Side-chain swaps in a nanobody against a DUF4440 protein

The starting design is a nanobody that lays its three CDR loops against a helix and the neighbouring strands and loops of a DUF4440 domain-containing protein from Ditylenchus destructor. All structures here are predicted, and every verdict on binding comes from scoring their interfaces, not from measurement.

Target: MPLSQKEVDCLMHGLEEEFRKAFTDRDAKAIAELYHPQATLVFTGVKCDYGREAILKTYQEFMAAAPAPFQIFPELNAEAANGEYLITRGKYTWKDDEKKHYEQVFKKGADGKYLIYHDEFTP

Starting design: QVQLVETGGGSVQAGDSLTLSCAASERYVFEHDVGWYRQVPGKEREPVAALGYIMRFTNYADSVEGRFTISRDNAKNTMYLRMSSLKPEDTAVYYCAAFDPDSDTDGFDYWGQGTQVTVSS

Predicted starting complex, target first:
Amino acid sequence: MPLSQKEVDCLMHGLEEEFRKAFTDRDAKAIAELYHPQATLVFTGVKCDYGREAILKTYQEFMAAAPAPFQIFPELNAEAANGEYLITRGKYTWKDDEKKHYEQVFKKGADGKYLIYHDEFTP
Amino acid sequence: QVQLVETGGGSVQAGDSLTLSCAASERYVFEHDVGWYRQVPGKEREPVAALGYIMRFTNYADSVEGRFTISRDNAKNTMYLRMSSLKPEDTAVYYCAAFDPDSDTDGFDYWGQGTQVTVSS
């Protein structure tokens, strides 16, 4: 059965908070574990990581620089295939800097937990 | 074999400016995230400024924001910390740092030897 919009928004909020906590803790390993083993992480026009090992290396670099907390402004939350996928897109910013595009696809695992399957940020 | 060398430290009066430079032995070193740290004897090394490479962000410690500026010049293979409105509490040994993409460790992997900055009242 398809998820209601309320259910999708609630799930996305929880997933966003989980990511934010790991990012705030500067825990690159915890962040990488939020990704599906075959996930892609794309920095538009710059590079693409495939799989957790590459994604972990990217977040280890980010955590070395200790970036400030980011803010997100969701513009779309949706689901596909009776909740097999969650899709979100919107804008993000560092502090009060320019808002930039993001888009994420989550895939539901056998345990009912969603992992990031595709993740794209405009740098 | 990668070496970072800081220059530009010295003794100045409160209110003065200094610019620190960090040269890398290999060109690719500054094609990654970079930072400046400082340490007062008897205290832990603390972050001062960081500059993202892929995600183009800057991050400053609250105590220096508005006064210090981190930058890089790829043509010179050099990173900078421009320090203005210096205060006695800015007295420390300053270190530049860079990320090693081949390392398994968290945090910056390449570090300079440090340069002393002393600010008198």

Numbering runs sequentially along each chain, not by an antibody scheme. The binder's His32 and Asp33 in CDR1 meet target Glu61, while its Phe99 and Phe108 in CDR3 rest along the same helix. CDR2 covers an aromatic patch that includes target Phe43, Phe62, Tyr92 and Trp94. Each mutant is compared with the parent, the best design so far.

1. Q: In CDR3, binder Phe99 lies against target Gln60, Glu61 and Ala64, Gly107 grazes Ala64, and Phe108 covers Ala64 and Ala65. What do Phe99→Arg, Gly107→Glu and Phe108→Tyr do together?

A: The modelled interaction gets far weaker, and no reliable pose emerges. Polar groups may suit this alanine surface poorly, but the swaps cannot be judged separately.

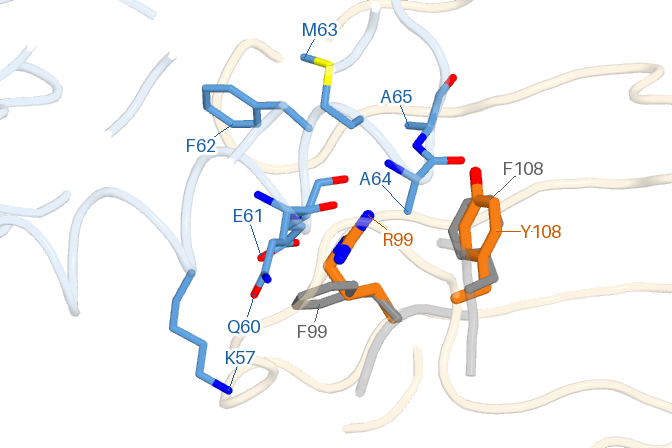
Phe99→Arg and Phe108→Tyr overlaid on the parent's pose near target Gln60, Glu61, Ala64 and Ala65, with old side chains gray, new ones orange and target residues blue. Only one of the repeated predictions is pictured each time, with dashes for its possible hydrogen bonds; the description keeps to bonds found in a majority of the models.

2. Q: Binder Asn59 in CDR2 hydrogen-bonds to the backbone of target Ala66. How does Asn59→Trp fare?

A: It comes out about level, so the parent stays. The indole leans on target Pro67, perhaps offsetting the lost hydrogen bond.

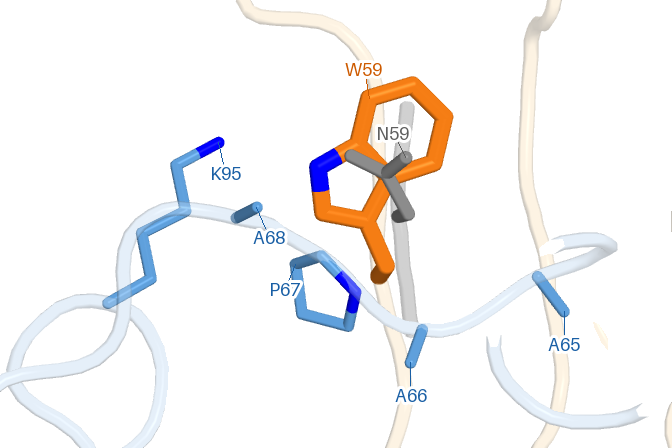
Asn59→Trp beside target Ala66 and Pro67.

3. Q: Return to binder Phe99 and Phe108, the rings along the target helix. What follows from Phe99→Lys with Phe108→Tyr?

A: This mutant heavily underperforms in silico and cannot be placed with confidence. Lysine may be a poor substitute for a flat ring, though the new hydroxyl at 108 could also matter.

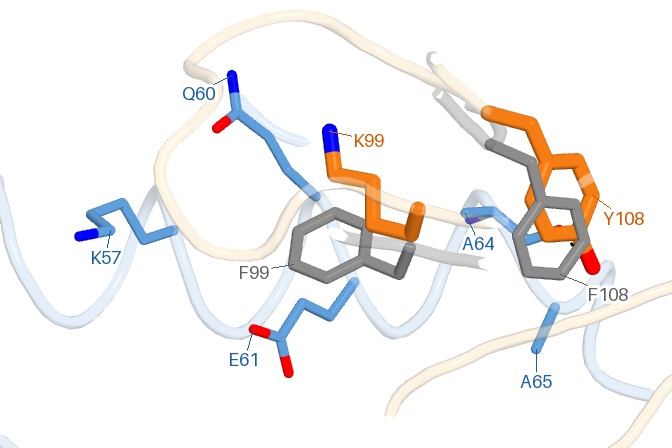
Phe99→Lys and Phe108→Tyr near target Gln60, Glu61, Ala64 and Ala65.

4. Q: And Phe99→Tyr alone, which adds a hydroxyl to the ring facing target Gln60, Glu61 and Ala64?

A: The result is essentially unchanged, and the swap is not kept. Tyrosine still touches Gln60 and Glu61, though not Ala64, suggesting that the site tolerates a hydroxyl when the ring remains.

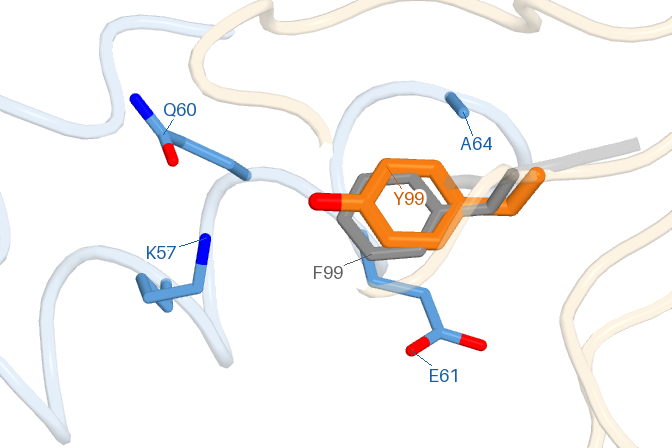
Phe99→Tyr with target Gln60, Glu61 and Ala64.

5. Q: Binder Asp33 in CDR1 touches target Glu61 and Ala65, making a backbone hydrogen bond to Glu61 despite their like charges. What if Asp33→Lys reverses its charge?

A: The modelled interface deteriorates sharply, leaving no trustworthy pose. Opposite charges help only where the geometry allows, and the longer lysine may not fit.

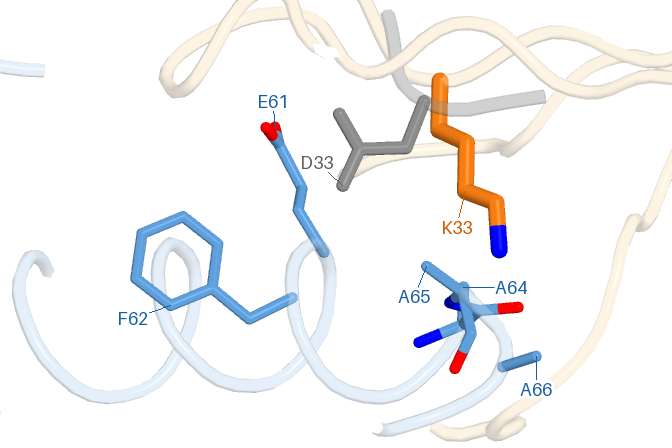
Asp33→Lys near target Glu61 and Ala65.

6. Q: In CDR2, binder Ala50 touches target Ala65, and binder Met55 sits among target Phe43, Phe62, Tyr92, Trp94 and Pro123. What comes of Ala50→Thr with Met55→Trp?

A: The mutant is superior by the score and becomes the parent. Thr50 adds a hydrogen bond to the Ala65 backbone. Trp55 leaves Pro123, reaches target Tyr59 and Phe121, and hydrogen-bonds to Tyr92. Either the threonine's anchor or the wider aromatic packing could explain the gain.

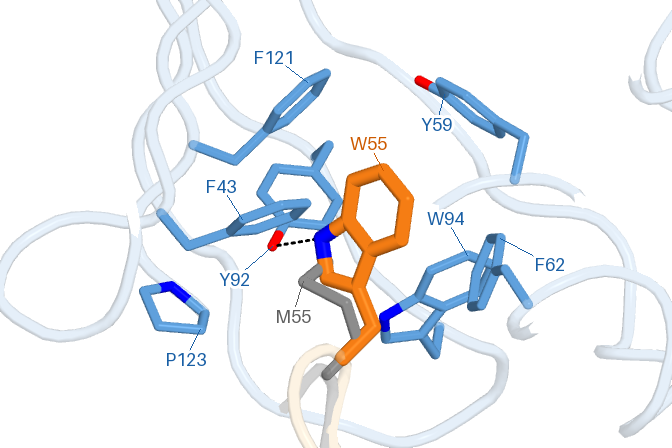
Met55→Trp among target Phe43, Tyr59, Phe62, Tyr92, Trp94 and Phe121.

7. Q: Binder Phe57 in CDR2 rests on target Ala65, Pro67 and Trp94. What does Phe57→Tyr change?

A: The modelled interaction becomes much weaker, with no dependable pose. Burying an unpaired hydroxyl might be costly, but there are no contacts to confirm this.

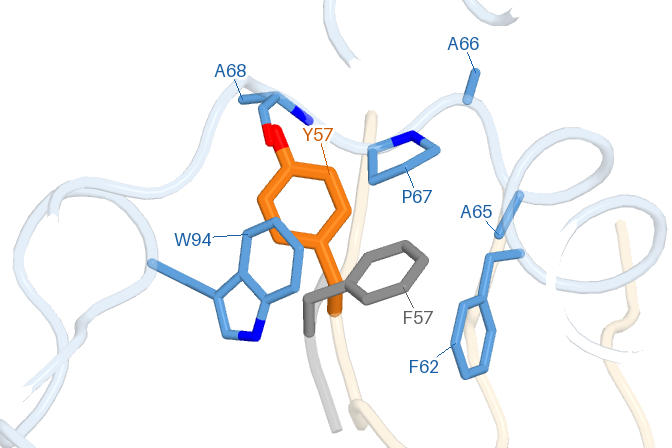
Phe57→Tyr beside target Ala65, Pro67 and Trp94.

8. Q: Binder Gly52 in CDR2 has no consistent contact with the target. What happens when Gly52→Met gives it a side chain?

A: It underperforms in silico. Met52 reaches target Ala65, Pro67 and Trp94, and binder Asp62 gains a salt bridge to target Lys95. However, binder Phe57 loses Ala65 and Pro67, and binder Trp55 loses its bond to Tyr92. The methionine seems to displace its neighbours.

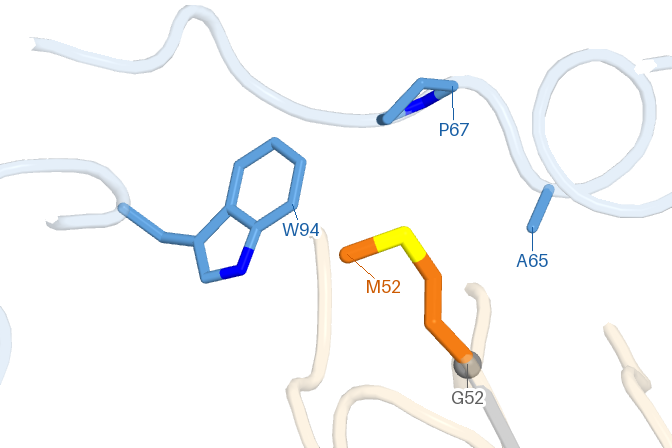
Gly52→Met with target Ala65, Pro67 and Trp94.

9. Q: Binder Phe99 now contacts target Gln60 and Glu61, while Gly107 just brushes target Ala64. How do Phe99→Leu and Gly107→Leu compare with the parent?

A: The pair is far inferior by the score, and its placement is uncertain. Position 99 may need a ring beyond mere hydrophobicity, or the loop may need glycine at 107.

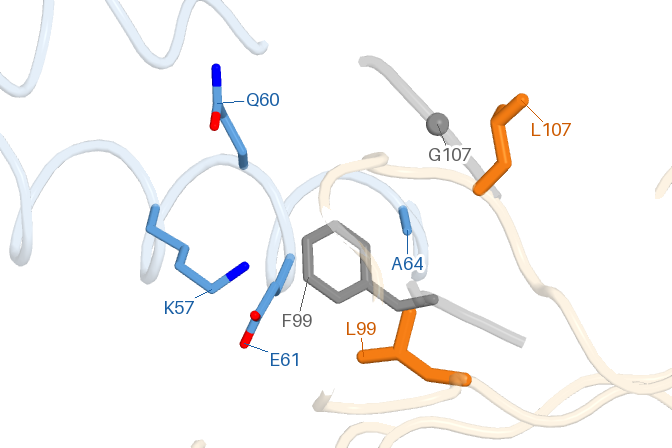
Phe99→Leu and Gly107→Leu near target Gln60, Glu61 and Ala64.

10. Q: Binder Asn59 bonds to the backbone of target Ala66, and Asp102 in CDR3 skims target Lys57. What about Asn59→Gln plus Asp102→Pro?

A: The modelled interface deteriorates badly, and no convincing pose is found. Since position 59 tolerates tryptophan in the starting design, suspicion falls on proline distorting CDR3, although glutamine is not cleared.

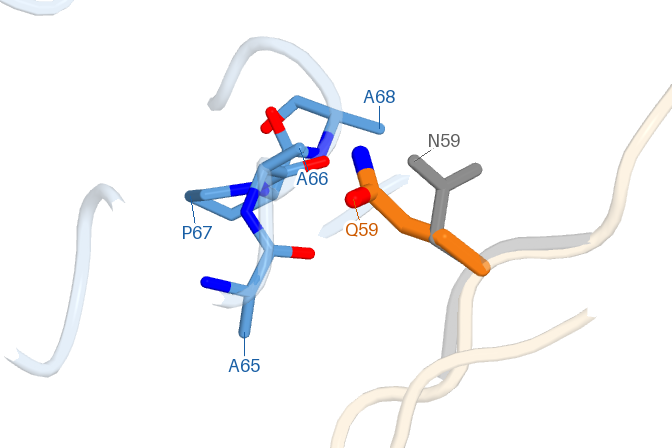
Asn59→Gln overlaid on the parent's pose near target Ala66, Pro67 and Ala68.

11. Q: Binder Ile54 lies on target Phe43, Val46 and Lys47, binder Trp55 fills the aromatic patch, and Asp106 in CDR3 hardly reaches target Gln60. Where do Ile54→Met, Trp55→Phe and Asp106→Tyr lead?

A: They give a far weaker modelled interaction, without a reliable pose. Phenylalanine cannot make the indole's hydrogen bond, but the original methionine lacks it too, so the cause stays unresolved.

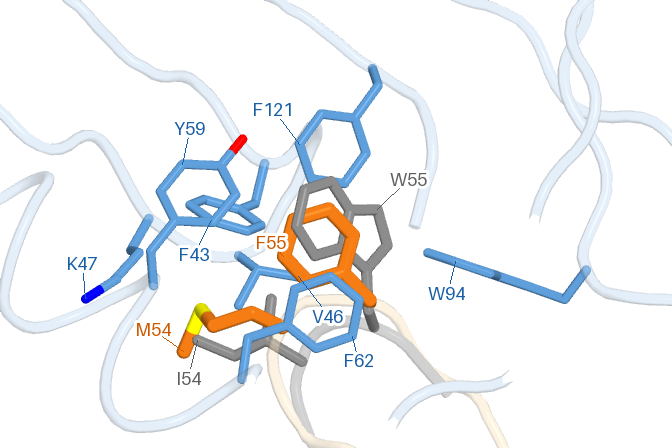
Trp55→Phe and Ile54→Met near target Phe43, Val46, Lys47 and Phe62.

12. Q: Binder Gly52 still lacks a steady partner, Trp55 occupies the aromatic patch, and Phe99 touches target Gln60 and Glu61. What results from combining Gly52→Met, Trp55→Met and Phe99→Tyr?

A: The modelled interface improves, making this the new parent. Met52 meets target Phe62, Pro67 and Trp94, Met55 stays in the patch, and Tyr99 extends to target Ala64. Binder Ile54, Arg56 and Asn59 pick up target Phe62, Pro123 and Pro67 respectively, while Asn59 loses its hydrogen bond and binder Phe57 leaves Ala65. Given mutant 8, Met52 may need a slimmer neighbour at 55, though Tyr99 could contribute.

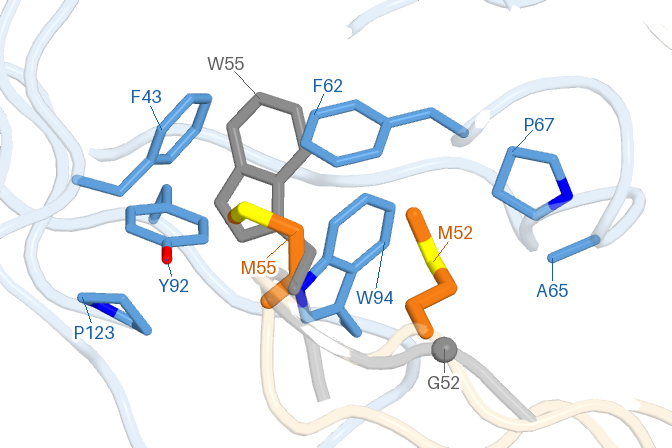
Trp55→Met and Gly52→Met among target Phe43, Phe62, Pro67, Tyr92 and Trp94.

13. Q: Binder Thr50 touches target Ala65 and bonds to its backbone, while Asp104 in CDR3 lightly contacts target Lys57 and Gln60. What is the effect of Thr50→Leu with Asp104→Leu?

A: The mutant underperforms in silico by a wide margin and has no credible pose. Leucine may crowd Ala65 while forfeiting the bond, or the acid near target Lys57 may be missed.

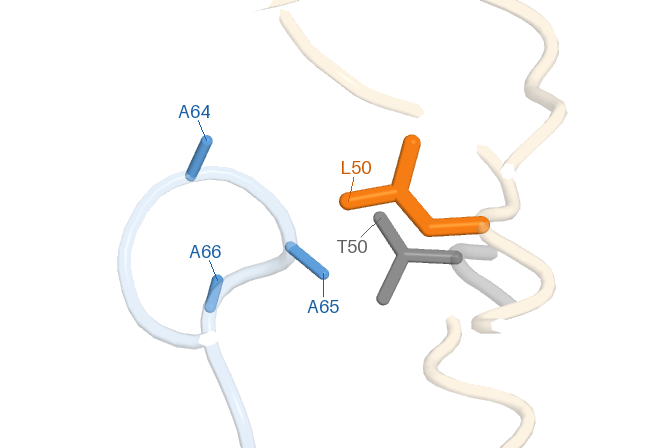
Thr50→Leu beside target Ala64, Ala65 and Ala66.

14. Q: In this parent, binder Phe57 lies against target Trp94 and Asp97. How does Phe57→Lys do?

A: It outperforms the parent in silico and replaces it. Lysine keeps both contacts and forms a salt bridge with Asp97, which probably outweighs binder Met52 losing Trp94 and binder Arg56 losing Pro123. Tyrosine, tried in an earlier parent, offers no such charge.

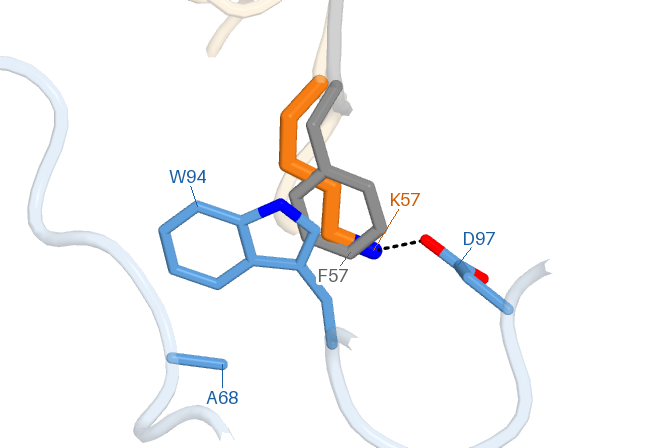
Phe57→Lys with target Ala68, Trp94 and Asp97.

15. Q: Binder Asp33 still touches target Ala65 and the like-charged Glu61, and Gly107 grazes target Ala64. What do Asp33→Asn and Gly107→Glu bring?

A: By the score, this mutant is greatly inferior. Binder Asn33 and Tyr99 gain hydrogen bonds to the Glu61 backbone, but packing is lost between binder Asn33, His32 and Tyr99 and target Ala65, Glu61 and Gln60 respectively. Glu107 only grazes Ala64. These modest shifts do not explain so large a drop.

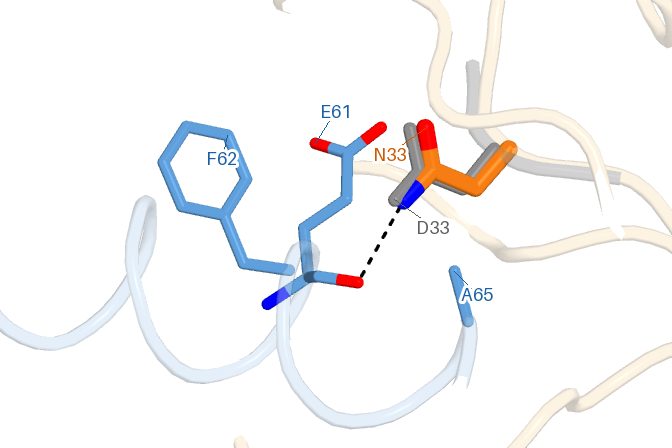
Asp33→Asn near target Glu61, Phe62 and Ala65.

The best design is mutant 14, which carries Ala50→Thr, Gly52→Met, Phe57→Lys and Phe99→Tyr. Its pose is confidently predicted, and its modelled interaction is far stronger than the starting design's.

Final design: QVQLVETGGGSVQAGDSLTLSCAASERYVFEHDVGWYRQVPGKEREPVATLMYIMRKTNYADSVEGRFTISRDNAKNTMYLRMSSLKPEDTAVYYCAAYDPDSDTDGFDYWGQGTQVTVSS

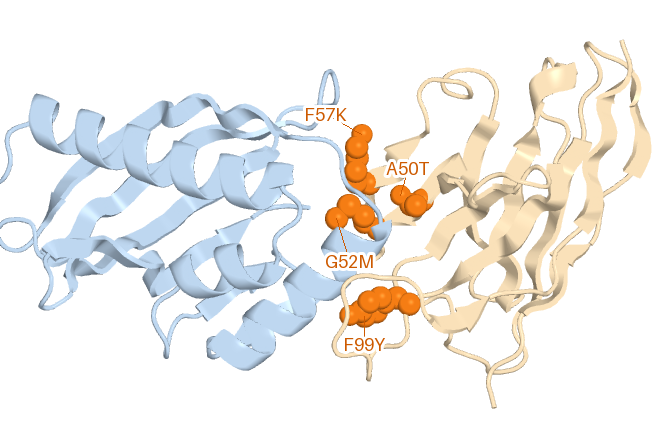
The whole final complex, with the target pale blue, the binder pale orange and side chains that differ from the start as orange spheres.

What does this target want from a binder? In CDR2, the predictions favor nonpolar Met52, Ile54 and Met55 together over the target's aromatic patch, a small hydrogen-bond donor at 50 for the backbone of target Ala65, and a positive side chain at 57 for target Asp97. Only that last gain is isolated by a single swap. Along the target helix, they favor phenylalanine or tyrosine at binder position 99, with His32 and Asp33 retained against Glu61 and Phe108 over the alanines. In the final model, binder Asp104 and Glu65 also pair with target Lys57 and Lys95 respectively, and binder Asp106 makes a backbone bond to target Ala64.

In the parents tested, the predictions disfavor lysine at binder position 33, tyrosine at 57, and Met52 alongside Trp55. Removing the ring at 99 or replacing Gly107 also looks risky, although those swaps are only ever seen in combination with others.